# Mutating a minibinder against thioredoxin

Our target is thioredoxin from *Sulfurimonas* sp.

Target sequence: MNLLYKVSAVKNNLLKALLILGLFTTLTLQAKPKLMTSLTPLKVAIDAPKLYLEDDDEEMVDIKQFKGKVTIVNFWATWCPPCTREMGSLDNLYRTYKDKGLVLLAVNVGETSDAVFDFASLMTPELITPILYDKDSKAMEAWGAIGLPSTYVINKKGKIVYKAVGGRDFNDEKISKVIEALLNE

Starting binder: MKISFSNEYFIVPPGRQKALAELAEKDPEARALLLAANANRDDSEKFIELMLELYKLLKEERRREEEERQ

Predicted starting complex, target first:
């Protein structure tokens, strides 16, 4: 009588069923996708909307002060995970090009300077990114940013020429090439 | 399928989520766009594109309301 054979056959079929089930469950686990790596060109360059907001020193900053310079306007919040994922690379881009005339305005949406200070204390290295405060979210609305992060690249003539809706890796060479081209115009 | 206004790359603020939800309740085109965005949540570029179209409808409605107030 082949009792050992029957027990072995049952165990083999159960093992195959468990392996198939285990394979299905492992296929549902994926690493989080990387941030996007390019800027979207606007078909038609448009005038940048008004931006007139306080900085960390409660000094008013007007985007018109930066006409003649390439300016990046970025809308963000501390509770926005894709914002926090991109902030380091955005700060690196600013560090690389600020001495070549790049202006960065990181517009915080709907938060206090205390909330931003708490967030910034967790960053390594310390951010040098200039921060402006859109406490009532009116600048975000006027710029047509549906959500966060939203980034606008403004040429020396004060026109928006590129945008990024959603998180970006600003370390990508496709982005630095765009910034360099605009700086050399 | 759960309805979301956000994904891993892009977060719609809660107050705006409320405004978009209210629009989708009364405007069939807005509702269709919201459902289409949610059917494409795993395609971040498509999701964002559809959410931008939805936001255009909200902006148009707010402009009409402002004009009616005179």

Every structure and outcome here comes from computational prediction, not from an assay.

## Trial 1: Y9F, L20K, E45F, L52M

We begin with Y9F, L20K, E45F and L52M together. The binder's Tyr9, in a loop, lies against target Lys34, Leu35 and Met36 and shares a backbone hydrogen bond with Gly167. In the binder's helices, Leu20 grazes target Ile146, Leu52 rests on it, and Glu45 brushes target Met36.

The variant ranks far lower, with no reliable placement on the target. We cannot single out a cause, and the starting binder remains the parent sequence.

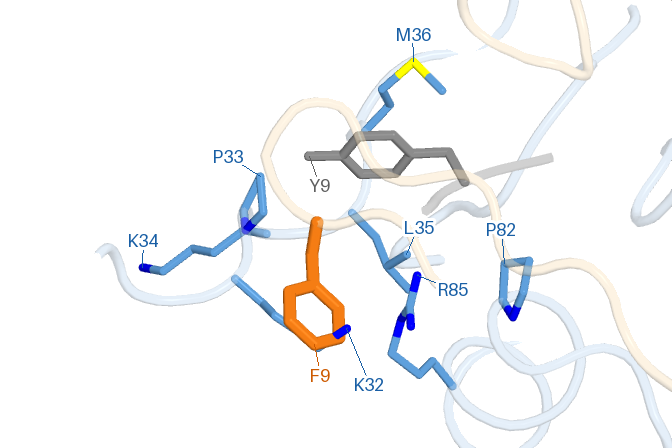
Y9F is overlaid on the earlier pose, with the old side chain gray, the new one orange, and target residues including Lys34, Leu35 and Met36 blue. In every panel, a dashed line is a polar contact in that particular model; the text counts only contacts that most of the models share.

## Trial 2: E8V

E8V changes the neighboring loop residue, Glu8, whose backbone hydrogen-bonds to target Arg85.

This mutation is predicted to destabilize the complex greatly, so we discard it. No dependable pose emerges. Perhaps valine, which branches close to the backbone, disfavors the shape this loop needs.

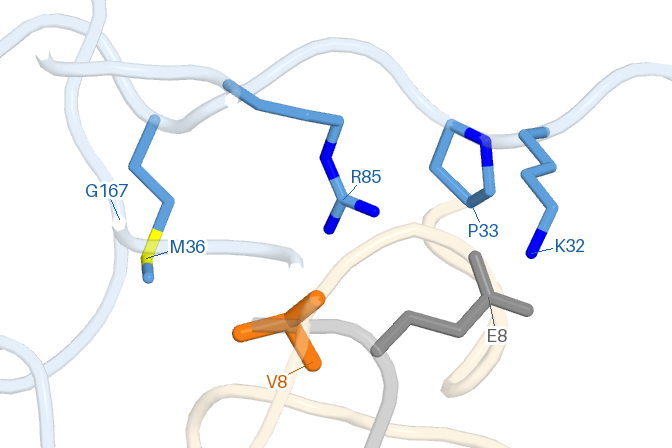
E8V is superimposed on the earlier pose, near target Pro33 and Arg85.

## Trial 3: E8P

With E8P, proline takes that same position beside target Arg85.

The ranking hardly moves, and the parent sequence stays. Pro8 keeps the backbone hydrogen bond, which suggests that glutamate's charge is dispensable here.

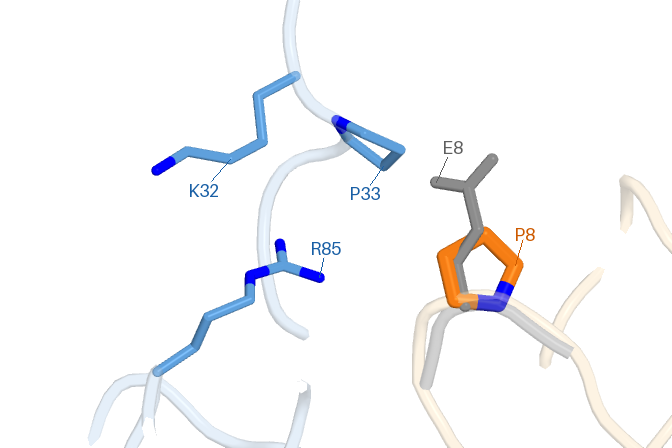
E8P appears with target Lys32, Pro33 and Arg85.

## Trial 4: E8L, F10I, I11V, R62G

Now we combine E8L, F10I, I11V and R62G. Along the loop from Glu8, Phe10 contacts target Ile146, Gly147, Val165 and Gly166. The binder's Ile11 sits against target Trp79, Cys80 and Pro82 and pairs its backbone with Leu148. Arg62, in the binder's third helix, has no lasting contact.

The combination ranks far below the parent sequence and is dropped. The binder cannot be placed with confidence. Shrinking two nonpolar contact residues could be responsible, but so could the other mutations.

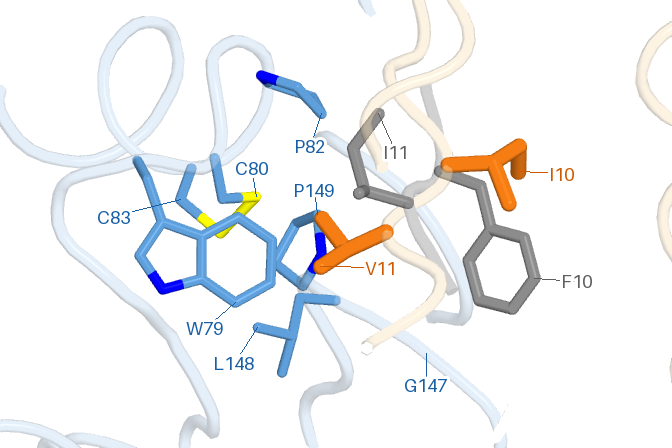
I11V and F10I are laid onto the earlier pose, near target Trp79, Cys80, Pro82 and Leu148.

## Trial 5: Y9N

Y9N puts a small amide in place of the ring that lies along target Lys34, Leu35 and Met36.

This variant ranks far higher and becomes the parent sequence. Asn9 hydrogen-bonds to the backbone of target Lys34 while keeping the Met36 contact and the Gly167 backbone bond. Elsewhere, binder Arg16 gains a salt bridge to target Glu141. A compact polar group probably fits beside this stretch of target backbone better than a bulky ring.

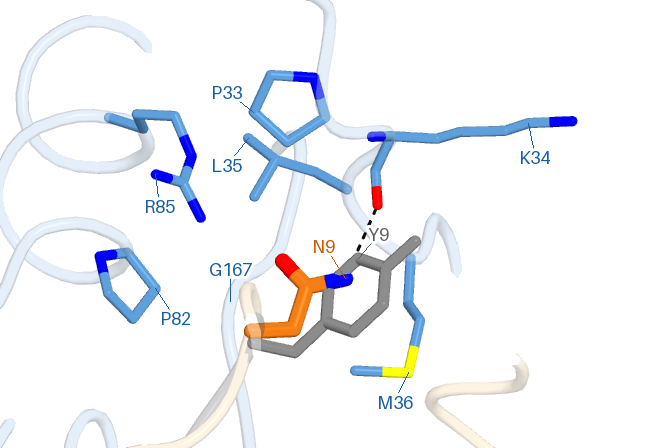
Y9N is shown with target Lys34, Leu35, Met36 and Gly167.

## Trial 6: E45M

Next is E45M, in the third helix, where Glu45 only skims target Met36.

We get a large predicted destabilization, so Glu45 stays. There is no trustworthy pose, and so faint an original contact does not explain the result.

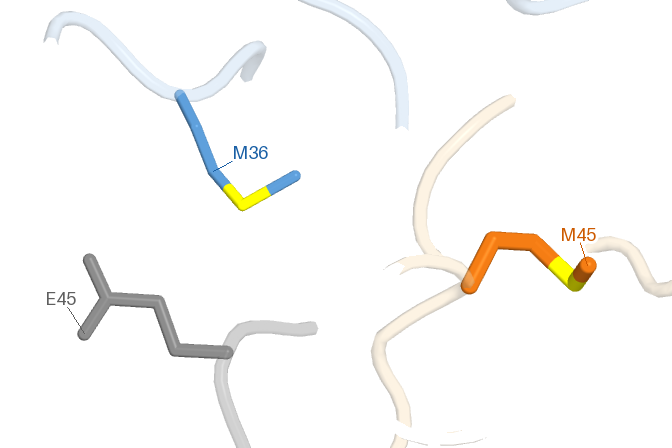
E45M is overlaid on the earlier pose beside target Met36.

## Trial 7: F10D

F10D swaps in a carboxylate for the ring covering target Ile146, Gly147, Val165 and Gly166.

The design ranks far lower, and we keep Phe10. The prediction no longer settles on a pose. A short, charged side chain likely pays to shed water on this nonpolar patch and gets little in return.

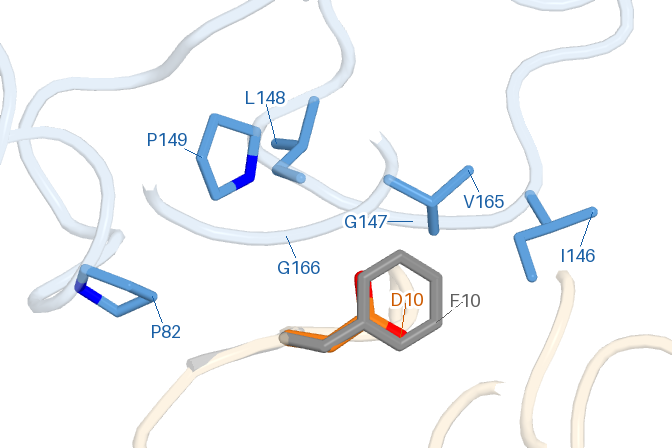
F10D is drawn with target Ile146, Gly147, Val165 and Gly166.

## Trial 8: P13M

Further along the loop, P13M replaces a proline that touches target Met140 in the parent sequence.

The mutation is predicted to stabilize the complex, and we carry it forward. Met13 reaches target Trp79, Met140 and Leu148 and forms a backbone hydrogen bond with Ile146. Binder Phe10 also picks up target Leu148, while binder Arg16 loses its bond to the target's Ile146 backbone.

Notice that methionine brings both a longer nonpolar side chain and the backbone NH that proline lacks. Either could account for the gain.

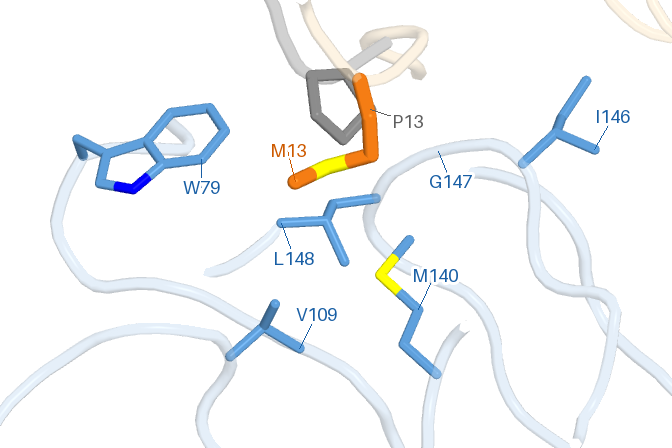
P13M appears among target Trp79, Met140, Ile146 and Leu148.

## Trial 9: E8M, F10S, I11L, R16K

Here we make E8M, F10S, I11L and R16K. The loop positions face target Arg85, the Val165 patch and the Trp79 patch, respectively. Arg16, in the binder's first helix, leans on target Ile146 and bonds to the Ala145 backbone.

Together they rank far lower and are set aside, with no credible pose to inspect. Polar serine at position 10 is a plausible cause, though this trial does not isolate it.

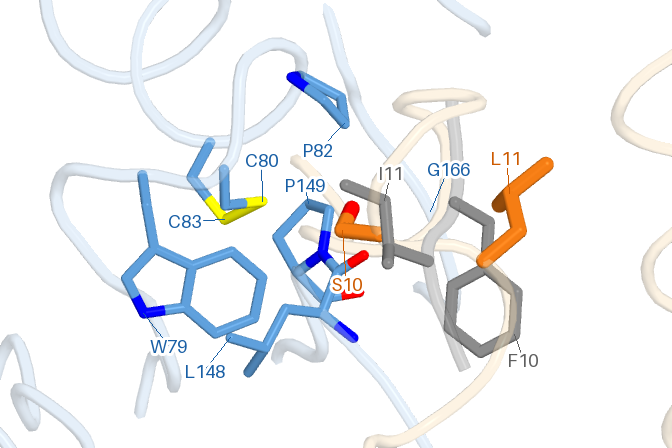
F10S and I11L are superimposed on the earlier pose, near target Trp79, Pro82, Leu148 and Gly166.

## Trial 10: R41V

R41V alters a different binder loop, where Arg41 makes no consistent contact with the target.

Predicted stability is essentially unchanged, and the parent sequence stands. Val41 finds no steady partner either, which probably explains the indifference.

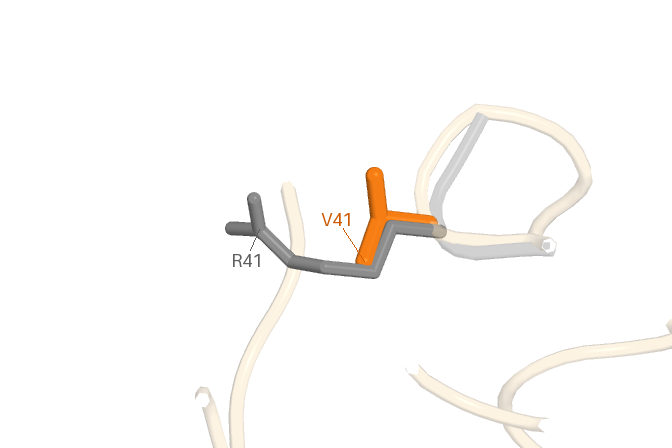
R41V is shown with no target residue near enough to draw.

## Trial 11: E8D, N9Y, V12I, Y55M

This trial joins E8D, N9Y, V12I and Y55M. In the binder, Glu8 and Asn9 bond to target Arg85 and Lys34, respectively. Val12 grazes target Ile146 and Gly147, and Tyr55, in the binder's third helix, rests on that same isoleucine.

The variant ranks lower and is not kept. Yet Asp8 and Met55 preserve their positions' contacts, and Ile12 settles against target Ile146. Tyr9 adds target Pro33 and even retains the Lys34 backbone bond.

Given trial 5, we might suspect the returning tyrosine. If so, that bond alone cannot explain asparagine's advantage.

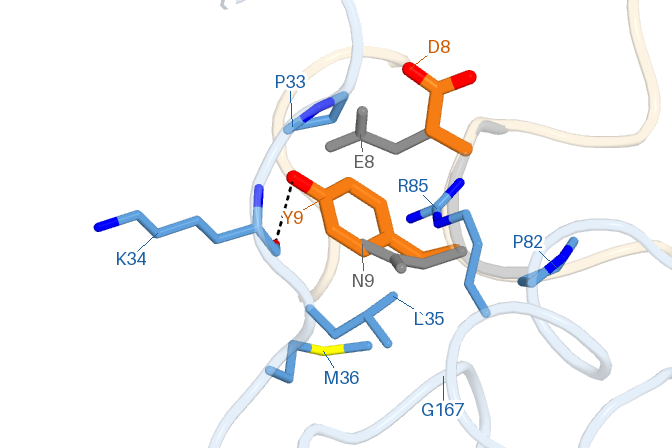
N9Y and E8D are drawn with target Pro33, Lys34, Met36 and Arg85.

## Trial 12: E8P

We revisit E8P in the current parent sequence, where Glu8 still bonds through its backbone to target Arg85.

The two designs rank about level, so Glu8 remains. Pro8 holds that bond and adds a contact with target Pro33, apparently to little benefit.

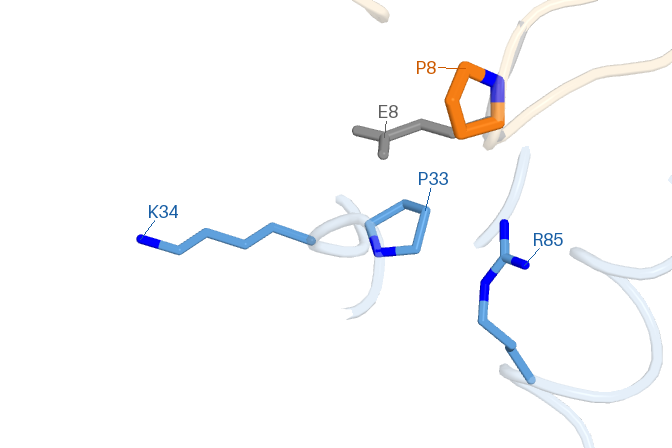
E8P appears beside target Pro33, Lys34 and Arg85.

## Trial 13: F10M

F10M substitutes a flexible chain for the ring spanning target Ile146 through Leu148, Val165 and Gly166.

We see no clear change in rank, and Phe10 is retained. Met10 touches only target Ile146 and Gly166, and binder Ile11 loses target Cys80. Meanwhile, binder Val12 gains target Ile146, and binder Leu52 gains target Val165. These shifts may offset one another, and an aromatic ring seems optional here.

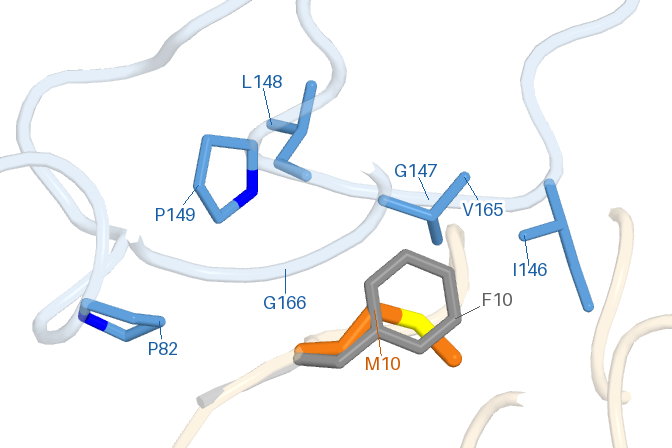
F10M is shown with target Ile146, Leu148, Val165 and Gly166.

## Trial 14: I48V

I48V trims a carbon from a third-helix residue that meets target Met36 and Val165.

The predicted effect is about neutral, leaving the parent sequence in place. Val48 keeps target Val165, but both it and binder Asn9 lose target Met36. Those Met36 contacts appear to contribute little.

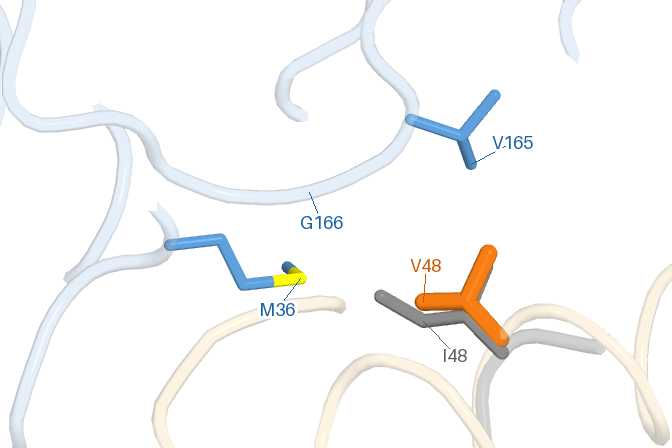
I48V is drawn near target Met36, Val165 and Gly166.

## Trial 15: S6A, R16Y, K18R, K56E

Now consider S6A, R16Y, K18R and K56E. Arg16 contacts target Ile146 and the Ala145 backbone. The binder's loop residue Ser6 and helical residues Lys18 and Lys56 have no persistent target contacts.

This set ranks higher, and all four mutations are kept. Tyr16 lies against target Ile146 without the Ala145 bond, while the other three still lack steady contacts. Binder Met13 gains target Ile146 as binder Phe10 loses it, and binder Leu52 gains target Val165. A ring against isoleucine is an appealing explanation, but we cannot credit any one mutation.

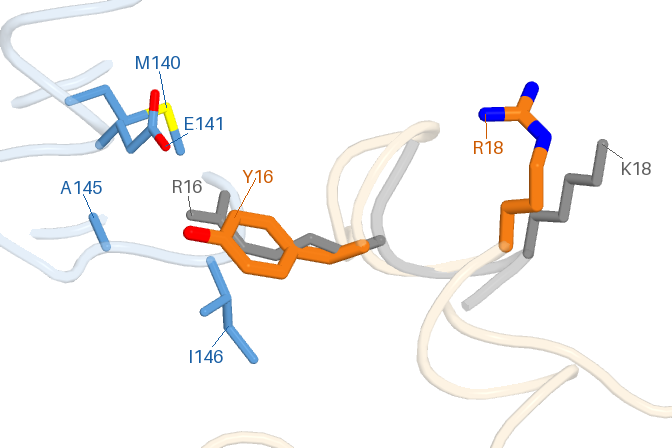
R16Y and K18R appear with target Met140, Glu141, Ala145 and Ile146.

## What the predictions favor

The best design comes from trial 15. It carries S6A, Y9N, P13M, R16Y, K18R and K56E, ranks far above the start, and has a confidently predicted interface.

Final binder: MKISFANENFIVMPGYQRALAELAEKDPEARALLLAANANRDDSEKFIELMLELYELLKEERRREEEERQ

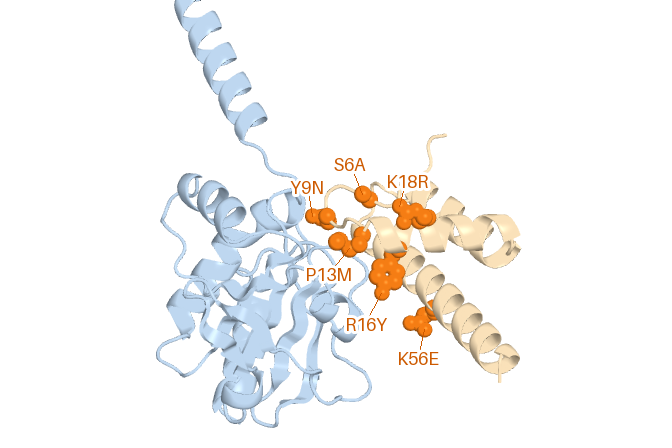
The whole final complex shows the target in pale blue, the binder in pale orange, and side chains that differ from the start as orange spheres.

So what does this target want? The predictions favor a loop held by backbone hydrogen bonds, joining binder positions 8, 9, 11 and 13 to target Arg85, Gly167, Leu148 and Ile146, respectively. The clearest gains come from a small polar asparagine at 9 and methionine in place of proline at 13.

Binder position 10 favors a large nonpolar residue, either phenylalanine or methionine. Ile11 covers the target's Trp79 patch, though its replacements are never tested alone. From the binder's helices, Tyr16, Ile48, Leu52 and Tyr55 supply hydrophobic surface around target Ile146 and Val165, with valine tolerated at 48.

In the binder, the predictions argue against aspartate at 10, tyrosine at 9, valine at 8 and methionine at 45. As the last two show, a more hydrophobic side chain near the interface can carry a large predicted cost.